How can a helical binder grip exposed strands where nonpolar side chains and backbone groups lie among lysines and arginines? That is the problem posed by this site on large ribosomal subunit protein uL22 from Agathobacter rectalis. Covering nonpolar surface is generally favorable, but polar groups that lose their water need new partners. All structures and binding effects described here are computed, and none is measured.

Target sequence: MAKGHRSKIKRERNEVRDTRPSAKLSYARVSVQKACFVLDAIRGKSVNEALAIVTYNPRYASSLVKKLLESAIANAENNYPEKNYKAENLYVAECFANKGPTMKRIHPRAQGRAYRIEKRMSHITIVLDER

Starting minibinder, 76 residues: SSEMEALEAEEDRLSDRMDFLAEQFDKLVASYLKKIKEGKESKKAEKRYQRKDGALEAAYKATIAKIEAVEEKMLQ

Predicted starting complex, target first:
Amino acid sequence: MAKGHRSKIKRERNEVRDTRPSAKLSYARVSVQKACFVLDAIRGKSVNEALAIVTYNPRYASSLVKKLLESAIANAENNYPEKNYKAENLYVAECFANKGPTMKRIHPRAQGRAYRIEKRMSHITIVLDER
Amino acid sequence: SSEMEALEAEEDRLSDRMDFLAEQFDKLVASYLKKIKEGKESKKAEKRYQRKDGALEAAYKATIAKIEAVEEKMLQ
């Protein structure tokens, strides 16, 4: 039985409905540790500060977090007409990464040997709010 | 609402499919590593592994895209 199925059900059952604008990226091709490194750098920052941080951070995880942050900003501006959210007033209220599956793969052979590699994944969430 | 319940059910089904595909990757890797351990590796066996790995990768990516679409609808 896959643990992800039960973990998803437990998470949904325990969540209080959050009305703040957000975005998530399921099954991101990055480990929780690498994602959290970038997320820790932007937590609590204004979205403009957070965008600068992820734009100039050379890590692969930063490119994923940048796209996710841009999606969260667009969601805030487009899907909450009564709130009239503006990017200049938004900050990263919460962000986190949960462990996804670890996939075992084989690197194509070079020089007659096959190498095992692990592909770690994570589920990343960004929540915005106004100051 | 019944629409939100349907979206949640579809997301559950897609998550189960992700777990199934992960299991298929594990089986494929184990099978190929067994061939290597037994000295039965060949270019034909490697090519078969790469083909099956590619098919599983395509299915995995397609399932992720469906999950993204469901999650997008849940925000609307």

Binder helix 1 runs past target Y27, M103 and I106. Helix 2 returns alongside it, presenting acidic side chains to target K24, R29, R105 and R109. Each mutant is made from, and compared with, the parent sequence, meaning the best design so far.

## Mutant 1: I36→E and E71→H

With I36→E in helix 1 and E71→H in helix 2, predicted affinity is higher. I36 only grazes target A114, and E36 grazes R113 as well. H71 still rests against target K24 but gives up the glutamate's salt bridge to it and hydrogen bond to S26. These contacts do not readily explain the gain. Both substitutions are carried forward.

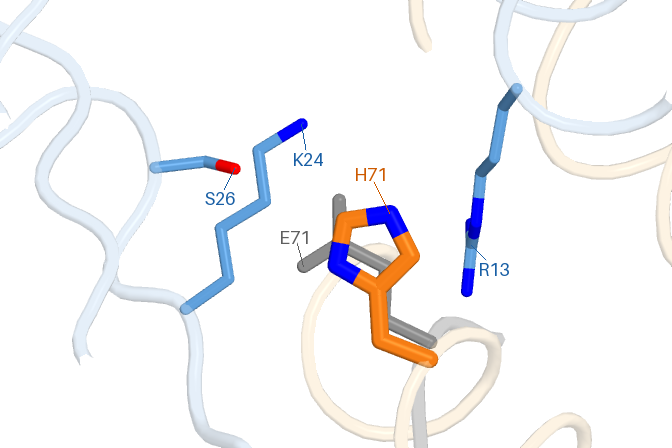
E71→H near target R13, K24 and S26, with the old side chain gray, the new one orange and target residues blue. These views use one predicted model apiece and draw its polar contacts as dashes; only those that persist from model to model count as bonds in the text.

## Mutant 2: Y32→W and Y49→W

Combining Y32→W in helix 1 with Y49→W in helix 2 is predicted to diminish binding greatly. Both tyrosines lie against target I106, and Y49 also hydrogen-bonds to its backbone. The mutant cannot be placed reliably on the target. Two bulky indoles may not fit here, though either could be responsible.

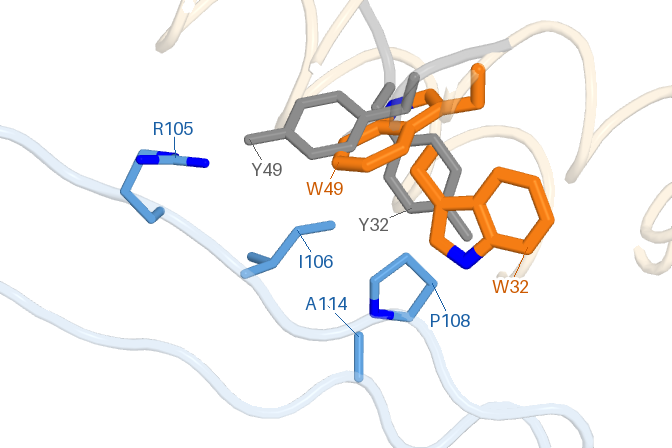
Y32→W and Y49→W beside target R105, I106, P108 and A114.

## Mutant 3: D16→K and F25→A

The helix 1 pair D16→K and F25→A leaves predicted affinity about the same, and neither is kept. Position 16 loses a glancing contact with target R6, while A25 retains target M103 but no longer reaches R105. Binder D26 and V29 now meet target K104, which may compensate.

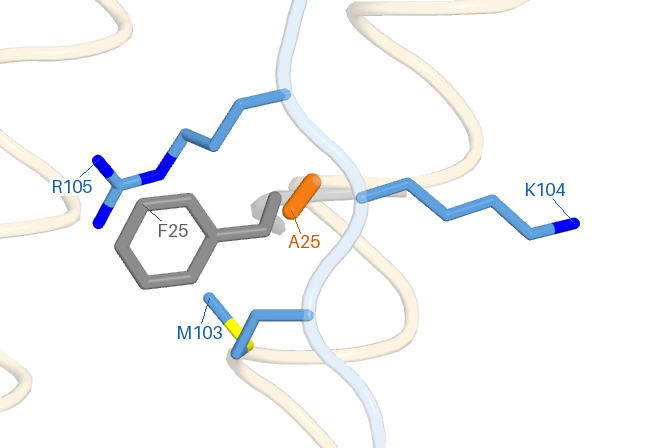
F25→A beside target M103, K104 and R105.

## Mutant 4: F25→A and Y60→W

Pairing F25→A with Y60→W in helix 2 gives a poorer predicted binder. W60 keeps the tyrosine's contacts with target M103 and M121 and adds P101, while A25 again loses target R105. A ring that touches more surface does not guarantee a better design, although the two substitutions cannot be separated here.

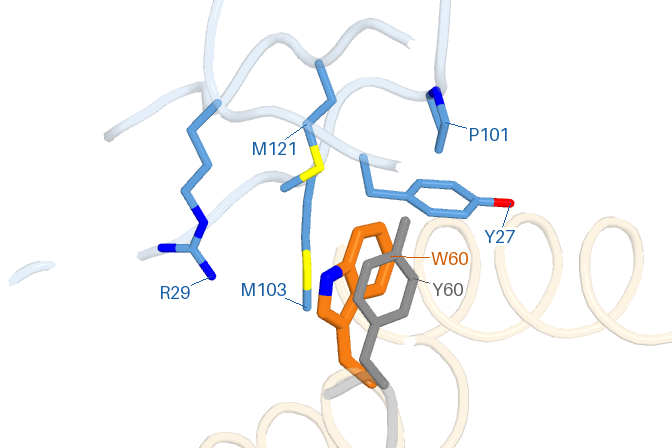
Y60→W among target Y27, R29, P101, M103 and M121.

## Mutant 5: I64→F

I64→F, in helix 2, is predicted to boost binding greatly. Isoleucine touches target Y27, whereas phenylalanine spans both L25 and Y27. The broad ring probably covers this nonpolar patch more completely. On helix 1, S15 gains packing and a backbone hydrogen bond with target Y27, and A22 meets target M103. This mutant becomes the parent sequence.

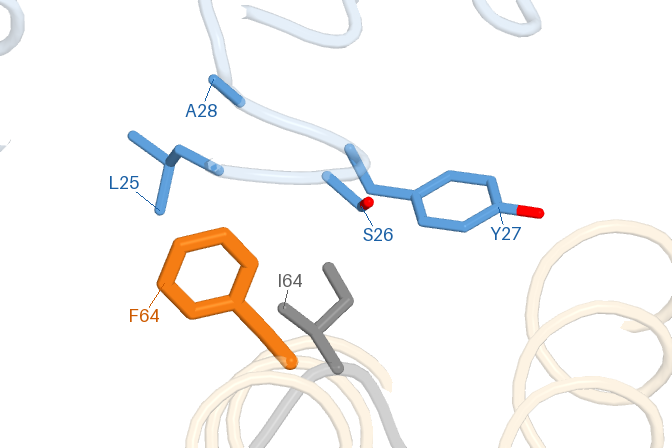
I64→F against target L25, S26, Y27 and A28.

## Mutant 6: D16→K and F25→A

When D16→K and F25→A are made with F64 present, predicted affinity increases. Position 16 loses a salt bridge to target R6, and position 25 loses target R105 while keeping M103. The gains lie elsewhere: binder D19 hydrogen-bonds to target Y27, Y60 bonds to the backbone of target R29, and F64 reaches target A28.

Both substitutions join the parent sequence. The same pair is neutral in mutant 3, so its effect depends on context, perhaps on how F64 seats the helices.

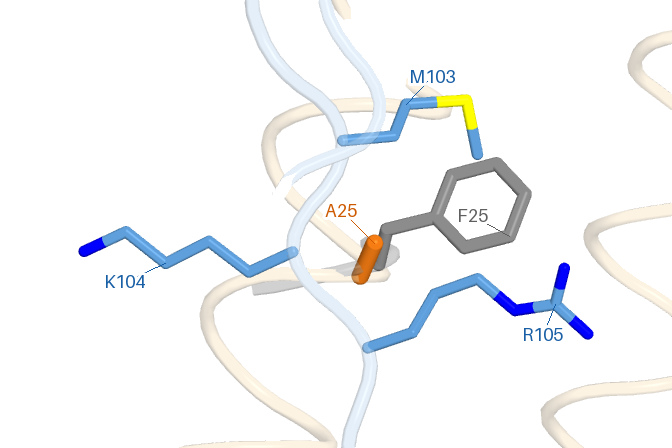
F25→A next to target M103, K104 and R105.

## Mutant 7: S15→W and Y49→I

With S15→W and Y49→I, predicted affinity is far lower, and no dependable binding arrangement emerges. In the parent sequence, S15 packs and hydrogen-bonds with target Y27, as Y49 does with target I106. Tryptophan may crowd the first site, and isoleucine has no hydroxyl for the second.

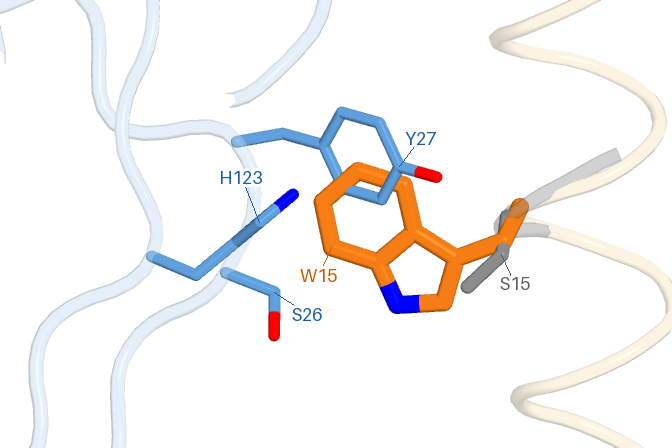
S15→W near target S26, Y27 and H123, with the mutant laid onto the earlier design's pose.

## Mutant 8: L33→K and Y60→E

L33→K in helix 1, together with Y60→E, makes a much poorer predicted binder, with no convincing placement. L33 only skims target I106 and R116. Y60, however, nestles against target R29, M103 and M121 and hydrogen-bonds to the backbone of Y27 and R29. Position 60 has more to lose, but lysine near target R116 could also be repelled.

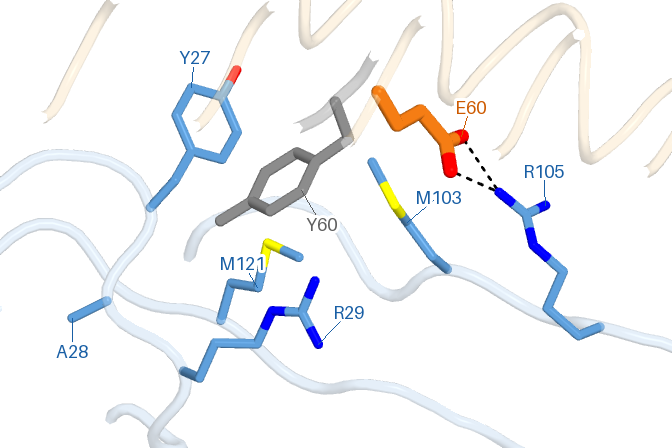
Y60→E among target Y27, R29, M103 and M121.

## Mutant 9: D26→Y

On making D26→Y in helix 1, predicted affinity decreases. Aspartate sits at the fringe of target T102 and K104. Tyrosine leans on that lysine, while binder H71 loses contact with target L25. The new packing may not repay the removal of a negative charge near a basic surface.

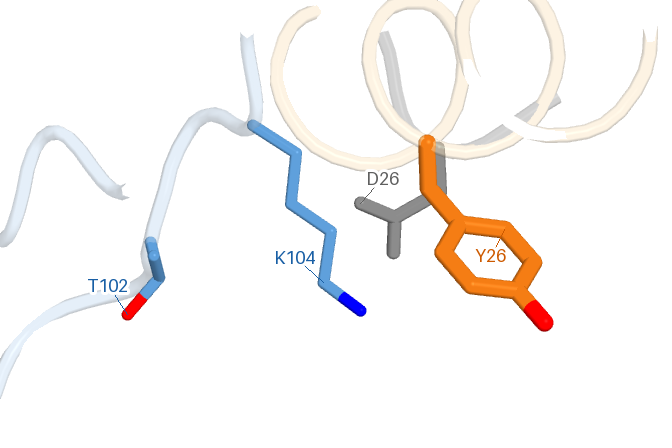
D26→Y beside target T102 and K104.

## Mutant 10: E36→K and Y60→M

E36→K and Y60→M together are predicted to diminish binding sharply, leaving the complex uncertain. In the parent sequence, E36 now hydrogen-bonds to the backbone of target A114. Lysine reverses that side chain's charge, and methionine lacks the ring and hydroxyl of Y60. Either change could matter.

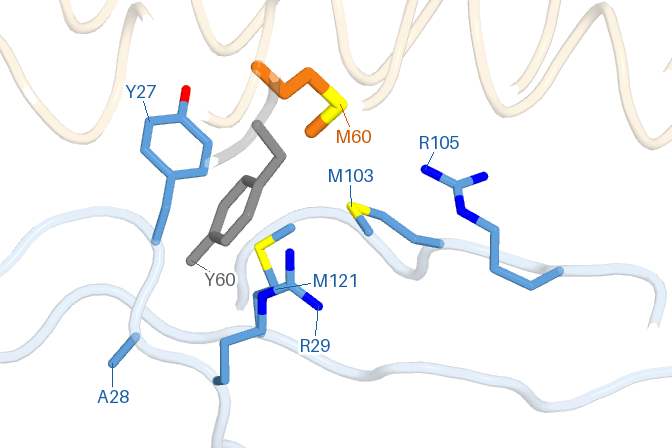
Y60→M among target Y27, R29, M103 and M121.

## Mutant 11: D53→Q

Predicted affinity is lower with D53→Q in helix 2. Aspartate forms a salt bridge with target R105, whereas neutral glutamine lies against it and hydrogen-bonds to the backbone of target K104. The binder shifts, gaining some packing but breaking the bonds from E11 to target K24 and from S15 to target Y27. The charge pair may help hold the helices in register.

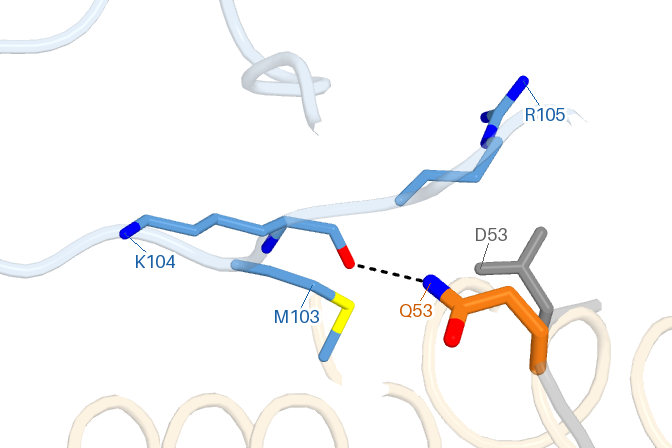
D53→Q near target M103, K104 and R105, with the old binder laid onto the new pose.

## Mutant 12: E11→M

After E11→M in helix 1, predicted affinity is essentially unchanged, so the parent sequence stands. The salt bridge to target K24 disappears, and methionine finds no lasting partner. That bridge may be worth little, or new packing, such as binder L33 against target I106, may offset its loss.

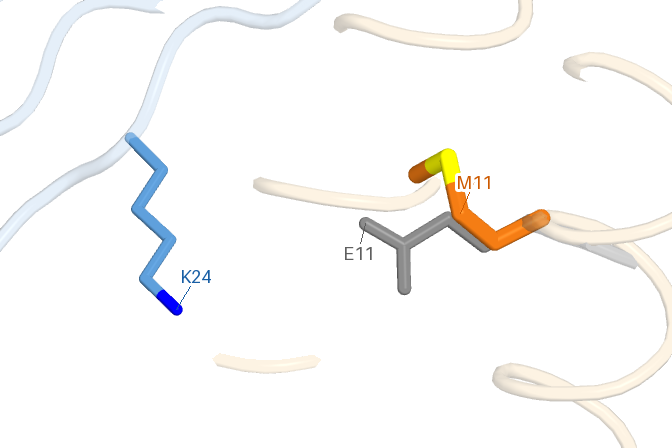
E11→M beside target K24.

## Mutant 13: D53→E and Y60→A

D53→E with Y60→A yields a far poorer predicted binder that has no well-defined position on the target. Glutamate preserves the charge that pairs with target R105 but extends its reach. Alanine removes the ring that meets target R29, M103 and M121, a plausible but unisolated cause.

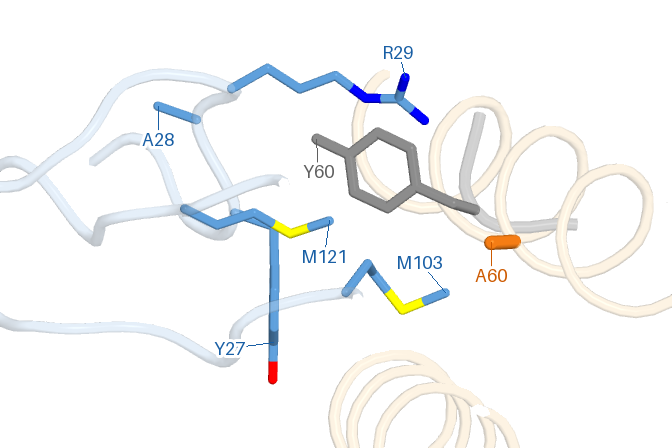
Y60→A among target Y27, R29, M103 and M121.

## Mutant 14: Y60→E

With Y60→E alone, predicted affinity decreases steeply, and no reliable complex is obtained. This substitution is therefore enough to cause a drop like that of mutant 8. A carboxylate probably cannot replace the ring against target M103 and M121, nor donate a hydrogen bond to the target backbone as tyrosine can.

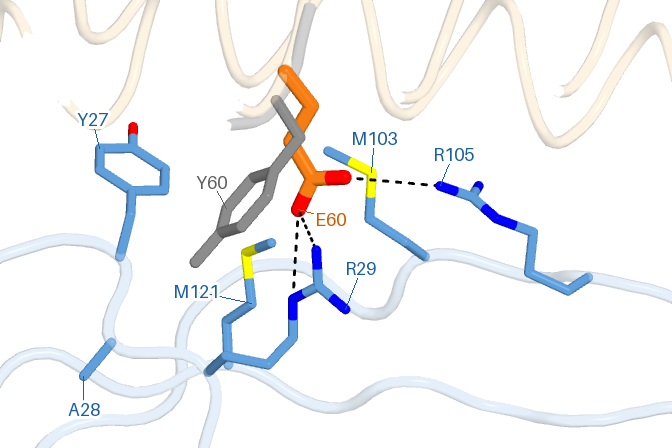
Y60→E near target Y27, R29, M103, R105 and M121.

## Mutant 15: F64→Y

F64→Y gives a comparable predicted binder and is not carried forward. Both rings cover target L25, Y27 and A28, although binder A22 and H71 lose some contacts. The shared aromatic surface appears to be what counts, with no net benefit from the hydroxyl.

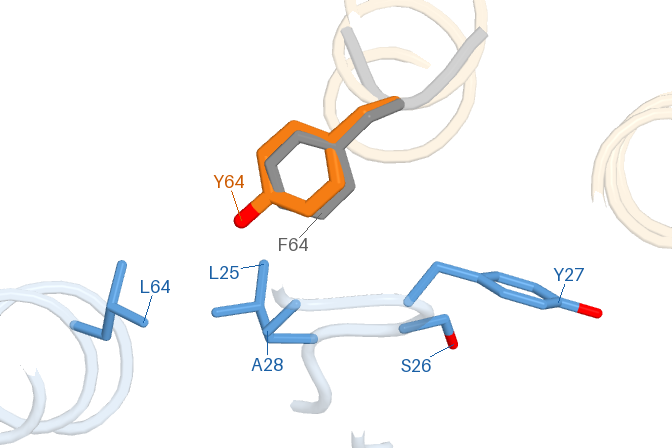
F64→Y against target L25, S26, Y27 and A28.

## Mutant 16: L56→M and Y60→F

The helix 2 pair L56→M and Y60→F is predicted to diminish binding. Position 56 loses a faint contact with target M103. F60 preserves the packing against target R29, M103 and M121, but not the backbone hydrogen bonds. This suggests that the hydroxyl contributes, though M56 may share the blame.

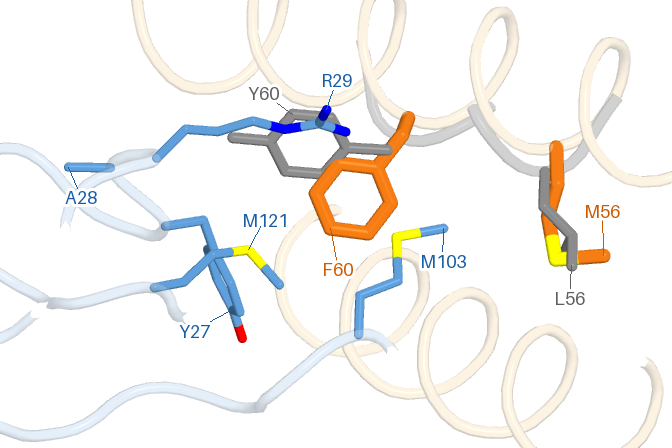
Y60→F and L56→M near target Y27, R29, M103 and M121.

## Mutant 17: V29→M and Y49→I

With V29→M in helix 1 and Y49→I, predicted affinity is much lower. M29 keeps target K104 and I106 but trades R105 for R116. I49 scarcely reaches target I106 and loses the hydrogen bond to its backbone. Both mutants containing Y49→I fare badly, which points to the tyrosine, although it is never replaced alone.

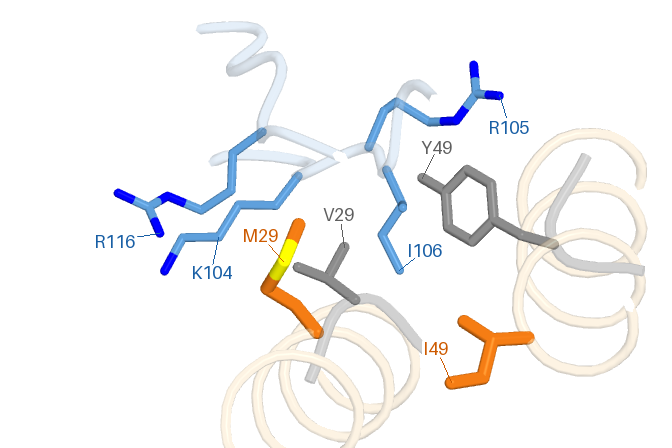
V29→M and Y49→I beside target K104, R105, I106 and R116.

## What this target wants

The best design is mutant 6, a far better predicted binder than the start. It carries D16→K, F25→A, I36→E, I64→F and E71→H.

Final sequence: SSEMEALEAEEDRLSKRMDFLAEQADKLVASYLKKEKEGKESKKAEKRYQRKDGALEAAYKATFAKIEAVHEKMLQ

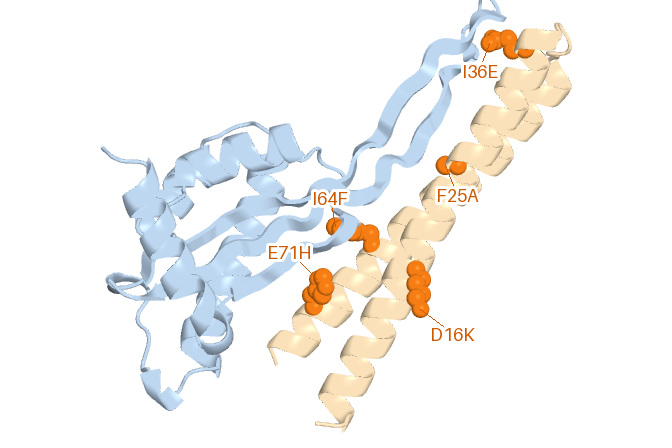
The final complex, with the target pale blue, the binder pale orange and side chains that differ from the start as orange spheres.

The predictions favor aromatic side chains along binder helix 2. The clearest cases are phenylalanine or tyrosine at 64, covering target L25, Y27 and A28, and tyrosine at 60, which combines packing against target M103 and M121 with backbone hydrogen bonds. Tyrosine at 49 appears to play a similar double role at target I106, on the evidence of paired substitutions.

Aspartate is favored over glutamine at binder position 53, opposite target R105, and over tyrosine at 26, near target K104, whereas the salt bridge from binder E11 seems dispensable. Binder K16 with A25, and E36 with H71, are supported only as pairs, the former only with F64 present.

Above all, the predictions argue against an acid at binder position 60. They also disfavor, less directly, replacing tyrosine 49 or 60 with either tryptophan or a side chain that lacks a ring.